# Mutations in a minibinder against a nucleotidyl transferase domain protein

The target is a polymerase nucleotidyl transferase domain-containing protein from Pseudomonadota.

Target sequence: MPELALERLDMQPQHLALLRELLHQHLPQAEVWAYGSRVNGDGHEASDLDLVVRQPADPKQETPALWEMKEALVESNLPIRVDVVDWAHIPASFHREIERAYVVVQTGSGDA

Starting 77-residue minibinder: MRRVMSDSELMRLYKRVSRKLGRFFRREGFDEEEFERFMREFVRENRPELEQLLRLFEEEGVDGFLYEILRRFVEAA

Folding the sequences together gives this model.
Amino acid sequence: MPELALERLDMQPQHLALLRELLHQHLPQAEVWAYGSRVNGDGHEASDLDLVVRQPADPKQETPALWEMKEALVESNLPIRVDVVDWAHIPASFHREIERAYVVVQTGSGDA
Amino acid sequence: MRRVMSDSELMRLYKRVSRKLGRFFRREGFDEEEFERFMREFVRENRPELEQLLRLFEEEGVDGFLYEILRRFVEAA
């Protein structure tokens, strides 16, 4: 299965804790996946963190308040550049690329 | 004949565009003239790649703020 365990996310625990706190504060209902170099084994300290946000009840719906979340990340103490995309705003071919290897950072339905 | 970009290359281009556009739409003041000048130059430098990205979005029926901006500037040039 392309979903990997959370421990496979190449990220310091304190940075992950800060990220999860911000995600829960701003997007508590969203499902959030990490993908890209920090998940597929190509990560390093300076790598971007690639996130995609999804509405678990209907993945075709955009996630409200995403820009507020992006702003919160920029203003935070997280020392990692985070790229966030909305699952509803990217084509199916990008979905397939992300699905090849990802880690669930927030489930949405259980975190509210 | 144009070089066909892979899905991975198109996804990286999308993220690069999204990041560049985000910097213009932060709350710290928006300079429309600088934005338009930047976008015209960006489109000029990357037209074949941006056309492929737009075609993919149009074929999939994908909409959104980033798609609308890119379409505007690619079609205007």

The target's site includes a hydrophobic patch (Val85, Ile90, Pro91, Phe94, Ile98) bordered by Ser93 and Glu97, a charged cluster (Asp48, Asp50, Arg81, Asp83), and a helix bearing Trp67. The binder meets it mainly through its first two helices.

All structures and binding effects are model predictions, and experiments might show something different. Each candidate is compared with the parent sequence, the best design up to that point.

## Val4→Pro

Val4→Pro gives a predicted loss. Neither residue makes steady target contact from this loop, but the binder shifts, and its Tyr14 leaves target Val85 while its Leu56 leaves target Pro91 and Phe94. Proline may act indirectly by restricting the backbone.

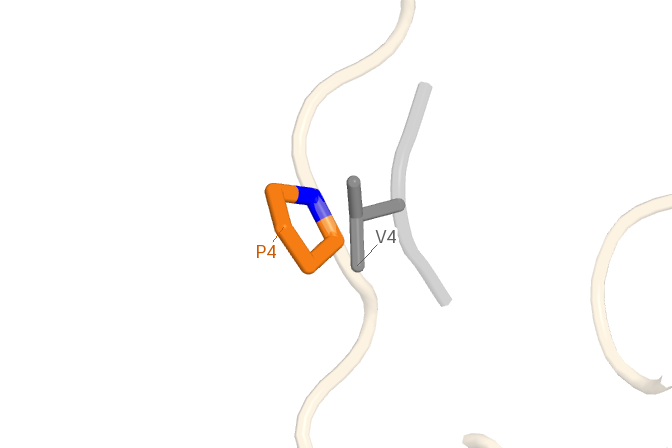
Val4→Pro, with the old side chain gray and the new orange; target residues, blue in other close-ups, are too distant to appear. Dashes in these pictures mark polar contacts in a single prediction; the description keeps to bonds found in a majority of the models.

## Glu60→Trp

Glu60→Trp is predicted to destabilize the complex greatly. The glutamate, in helix 2, rests against target Pro91 and Ala92. The mutant cannot be placed reliably on the target, so no contacts are available to explain the loss.

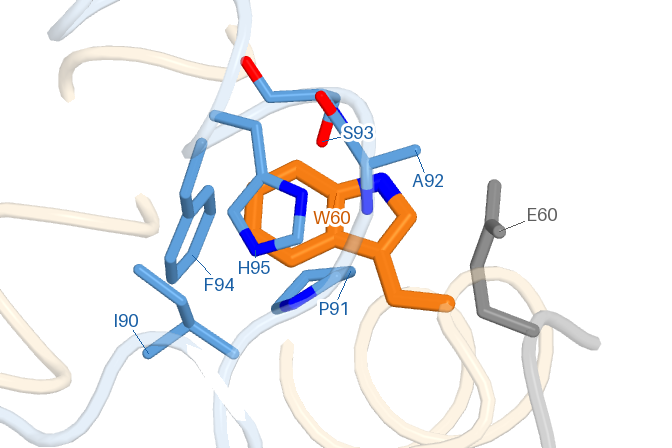
Glu60→Trp, overlaid on the parent's pose, near target Pro91, Ala92 and Ser93.

## Phe57→Met + Glu60→Arg

With Phe57→Met + Glu60→Arg, the candidate is far less likely to bind, by the model. The original helix 2 residues together cover target Pro91, Ala92 and Phe94. The new binding geometry is uncertain, and the two effects cannot be separated.

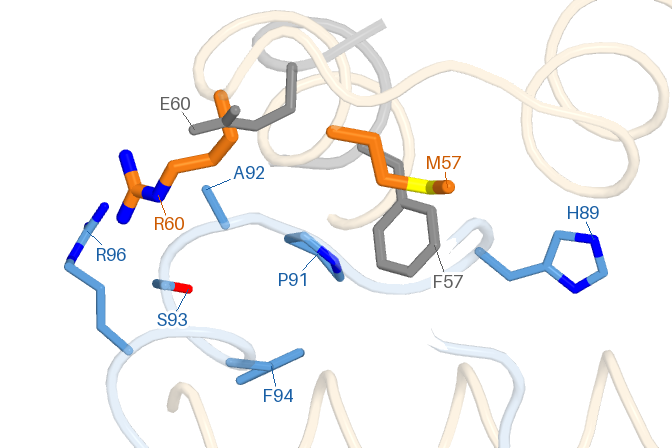
Phe57→Met + Glu60→Arg near target Pro91, Ala92, Phe94 and Arg96.

## Asp7→Ile

Asp7→Ile brings a predicted gain and enters the parent sequence. In helix 1, aspartate lies against target Ser93 and the similarly charged Glu97. Isoleucine keeps both contacts and adds target Phe94, while binder Glu60 gains hydrogen bonds to target Ser93. Less repulsion and more hydrophobic packing probably both help.

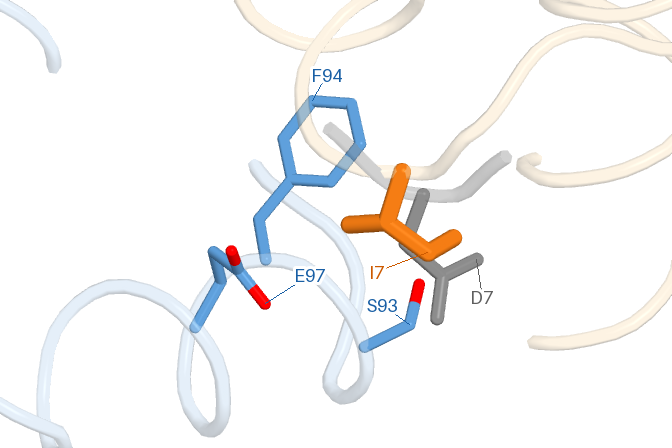
Asp7→Ile beside target Ser93, Phe94 and Glu97.

## Ile7→Phe

Ile7→Phe produces a large predicted loss. The ring still touches target Ser93 and Glu97 but misses Phe94. Hydrophobicity alone therefore seems insufficient, and isoleucine's compact, branched shape may fit better.

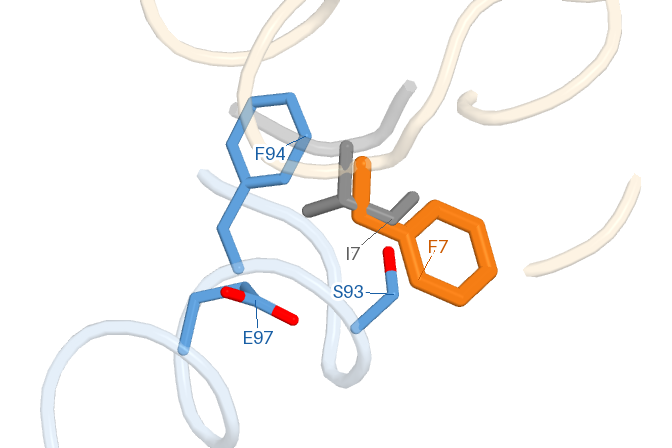
Ile7→Phe beside target Ser93, Phe94 and Glu97.

## Tyr14→Gly + Gly22→Ala + Arg26→Asn

Tyr14→Gly + Gly22→Ala + Arg26→Asn, all in helix 1, is predicted to destabilize the complex. Removing the tyrosine ring eliminates its packing against target Val85, Ile90 and Phe94, a plausible but unisolated cause. Binder Ala22 makes no lasting contact, while Asn26 meets target Trp67, which arginine only grazes.

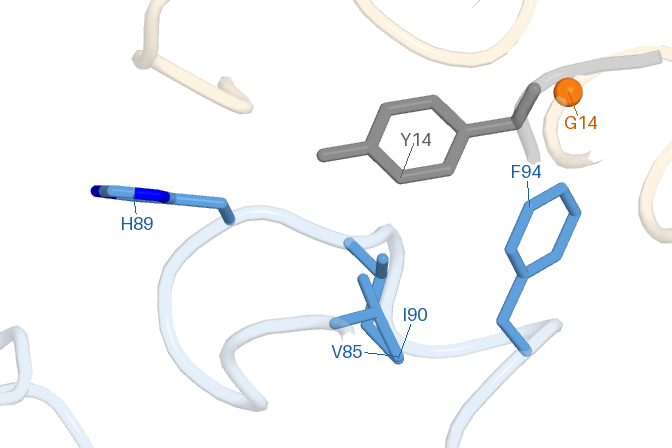
Tyr14→Gly with target Val85, His89, Ile90 and Phe94.

## Met11→Tyr + Arg27→Phe

A large predicted loss follows Met11→Tyr + Arg27→Phe. In helix 1, tyrosine keeps methionine's target neighbors, Tyr35, Phe94, Glu97 and Ile98, and binder loop position 27 stays unengaged. Some contacts form elsewhere, but binder Ile7 loses target Phe94, suggesting that the bulkier ring disturbs nearby packing.

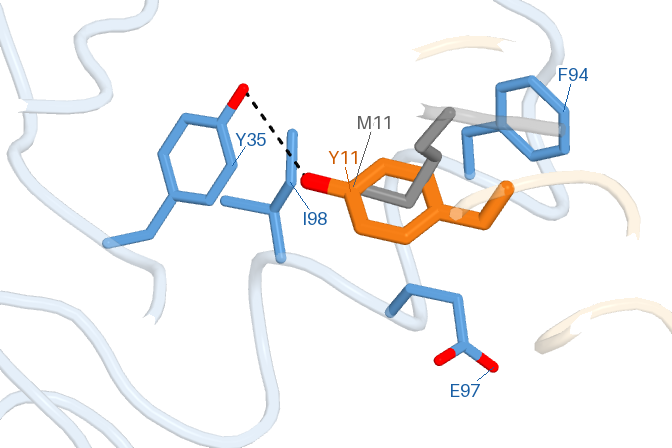
Met11→Tyr among target Tyr35, Phe94, Glu97 and Ile98.

## Arg19→Lys + Arg27→Pro + Phe57→Tyr

Arg19→Lys + Arg27→Pro + Phe57→Tyr makes binding far less likely, by the model. In helix 1, lysine loses arginine's salt bridges to target Asp48 and Asp83 yet stays near the positive Arg81. Binder Tyr57 keeps target Pro91 but trades Phe94 for a hydrogen bond to the His89 backbone. Binder Pro27 newly touches target Trp67. Any of the three could contribute.

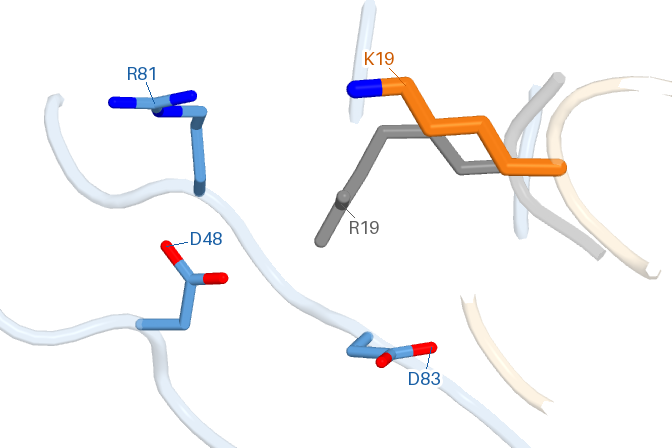
Arg19→Lys with target Asp48, Arg81 and Asp83.

## Arg27→Val + Glu60→Arg

Arg27→Val + Glu60→Arg is predicted to destabilize the complex strongly. Binder position 27 has no steady contact before or after. Binder Arg60 forfeits glutamate's hydrogen bonds to target Ser93 and the Ala92 and Ser93 backbone, and approaches target Arg96. Arginine's side chain cannot accept those bonds and adds repulsion, which probably explains much of the loss.

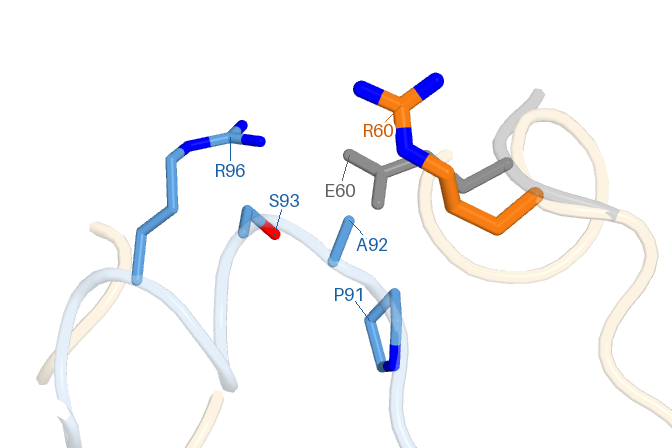
Glu60→Arg with target Pro91, Ala92, Ser93 and Arg96.

## Ser8→Ala + Gly22→Phe + Val74→Leu

Ser8→Ala + Gly22→Phe + Val74→Leu yields a predicted gain, and all three are carried forward. Where glycine only brushes target Trp67, phenylalanine packs against Trp67, Lys70, Glu71 and Val74 of the target helix. Binder Ala8 gives up a hydrogen bond to target Glu97, and the binder's own position 74, in helix 3, stays outside the interface. The ring is the likeliest contributor, though it is not tested alone.

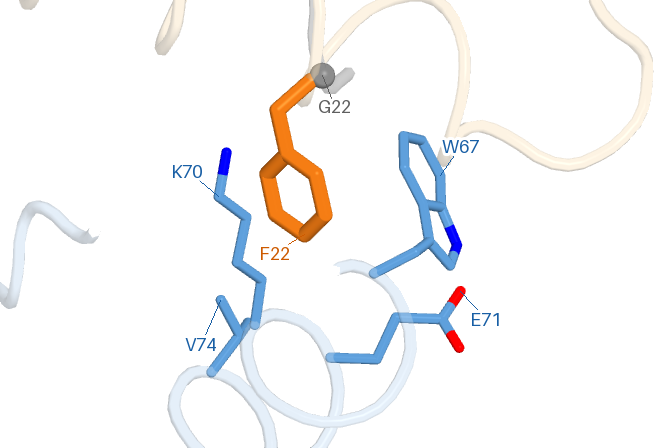
Gly22→Phe facing target Trp67, Lys70, Glu71 and Val74.

## Leu10→Asp

Leu10→Asp leaves the candidate less likely to bind, by the model. Both side chains reach target Phe94 from helix 1, but a carboxylate is costly to remove from water and presumably suits that ring poorly.

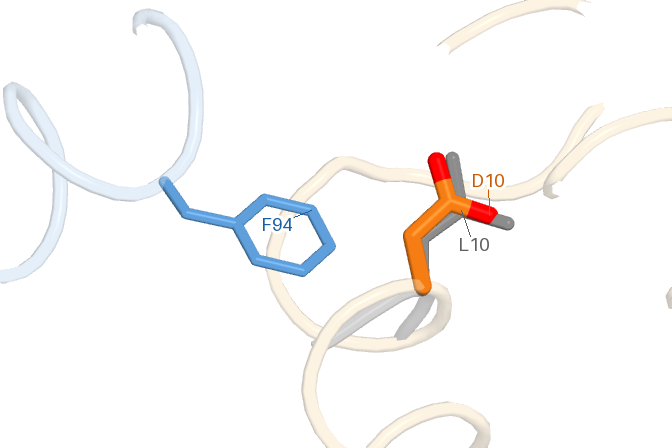
Leu10→Asp next to target Phe94.

## Phe25→Met

Phe25→Met leaves predicted binding about the same, so the parent sequence stands. Either residue contacts target Trp67 from helix 1, suggesting that a flexible hydrophobic chain can substitute for the ring.

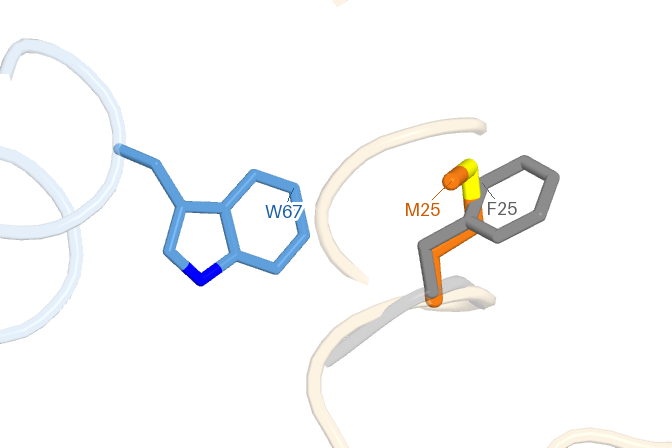
Phe25→Met next to target Trp67.

## Leu10→Gly

Leu10→Gly results in a predicted loss. Leucine's contact with target Phe94 nearly vanishes, and glycine may also loosen the helix. Together with the aspartate result, this points to a need for nonpolar bulk here.

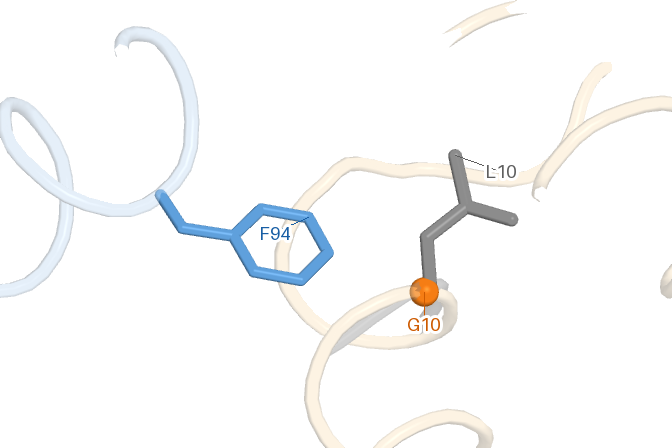
Leu10→Gly next to target Phe94.

## Leu53→Thr

Leu53→Thr is predicted to destabilize the complex. This helix 2 leucine only skims target Phe94, and threonine makes no steady contact, so the contacts explain little. Threonine's lower helix propensity may matter.

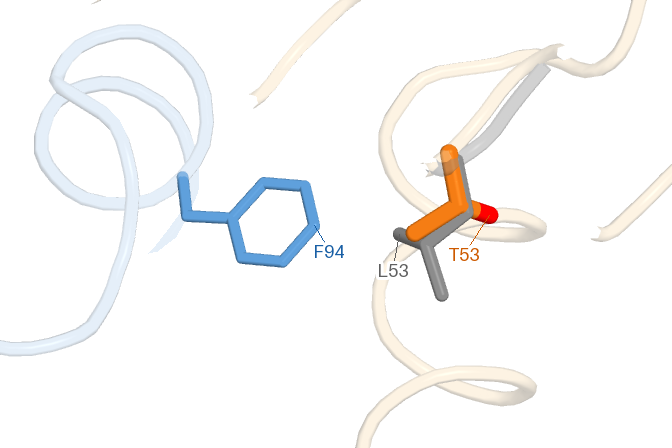
Leu53→Thr near target Phe94.

## Phe25→Glu + Glu60→Leu

For Phe25→Glu + Glu60→Leu, the predicted loss is large. Binder Glu25 retains little of the ring's contact with target Trp67. Binder Leu60 touches target Ile90 and Pro91 but loses the hydrogen bonds to Ala92 and Ser93. Each mutation plausibly puts unsuitable chemistry at its site.

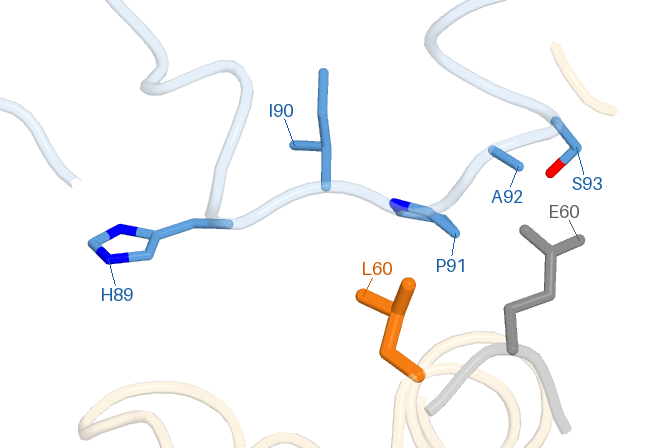
Glu60→Leu with target Ile90, Pro91, Ala92 and Ser93.

## Phe22→Trp

Phe22→Trp is predicted to be roughly neutral and is not retained. Tryptophan covers the same target residues as phenylalanine, while binder Lys15 loses its packing against target Asp50. The extra ring area appears to add nothing.

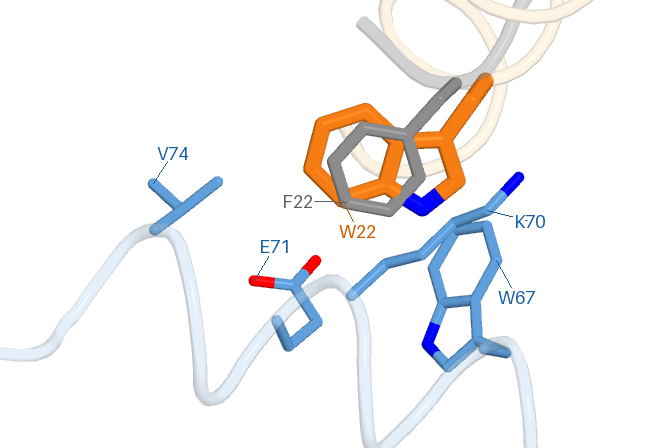
Phe22→Trp facing target Trp67, Lys70, Glu71 and Val74.

## Ile7→Asp

The reversion Ile7→Asp is far less likely to bind, by the model. Aspartate loses target Ser93 and Phe94 and again puts negative charge beside Glu97. The binder shifts, and its Leu56 leaves target Pro91 and Phe94. This supports the inference that an acidic side chain is unfavorable here.

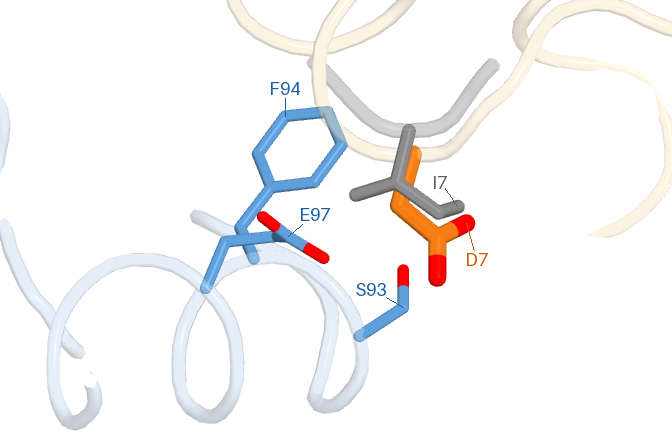
Ile7→Asp beside target Ser93, Phe94 and Glu97.

## Met11→Leu + Tyr67→Val

Met11→Leu + Tyr67→Val is predicted to stabilize the complex, and both are kept. Leucine retains target Phe94 and Ile98 while releasing Tyr35 and Glu97, and binder Phe57 gains target Ile90. Binder position 67, in helix 3, has no steady target contact either way. Leucine may fit the patch more neatly, although valine could act through the binder's fold.

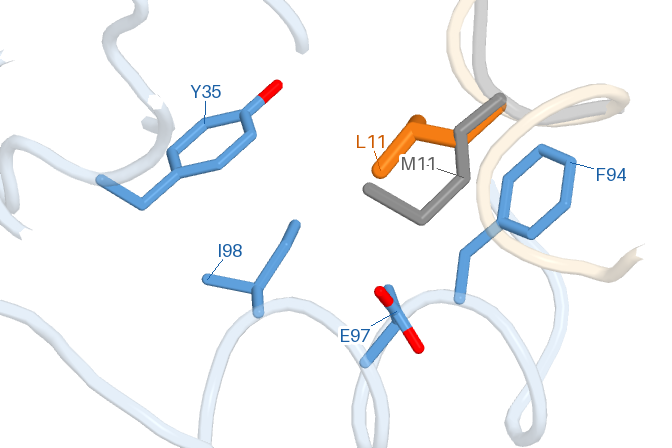
Met11→Leu among target Tyr35, Phe94, Glu97 and Ile98.

## The resulting design

This last candidate is the best overall, with a large predicted gain over the start and a confidently modelled interface. It carries Asp7→Ile + Ser8→Ala + Met11→Leu + Gly22→Phe + Tyr67→Val + Val74→Leu.

Final sequence: MRRVMSIAELLRLYKRVSRKLFRFFRREGFDEEEFERFMREFVRENRPELEQLLRLFEEEGVDGFLVEILRRFLEAA

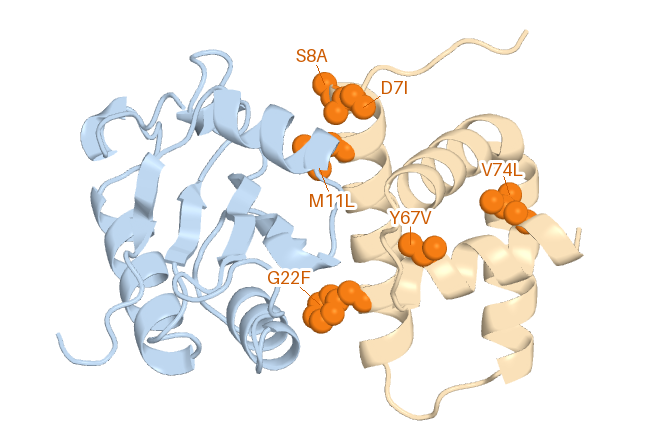
The final complex, with the target pale blue, the binder pale orange and mutated side chains as orange spheres.

## What the target favors

The predictions favor hydrophobic packing around target Phe94 and Pro91, supplied by binder Ile7, Leu10, Leu11, Tyr14, Leu56 and Phe57, with aliphatic side chains preferred at 7, 10 and 11. Against target Trp67, they favor an aromatic ring at binder position 22 and phenylalanine or methionine at 25.

The favored polar contacts are binder Glu60 accepting hydrogen bonds from target Ala92 and Ser93, and binder Arg19 bridging target Asp48 and Asp83. Binder Lys15, never varied, pairs with target Asp50.

In the binder, the predictions argue against aspartate at 7 or 10, phenylalanine at 7, glycine at 10, proline at 4, threonine at 53 and replacing Glu60. Gly14, Tyr11, Lys19, Glu25 and Tyr57 also look unfavorable, though each appears only alongside other mutations.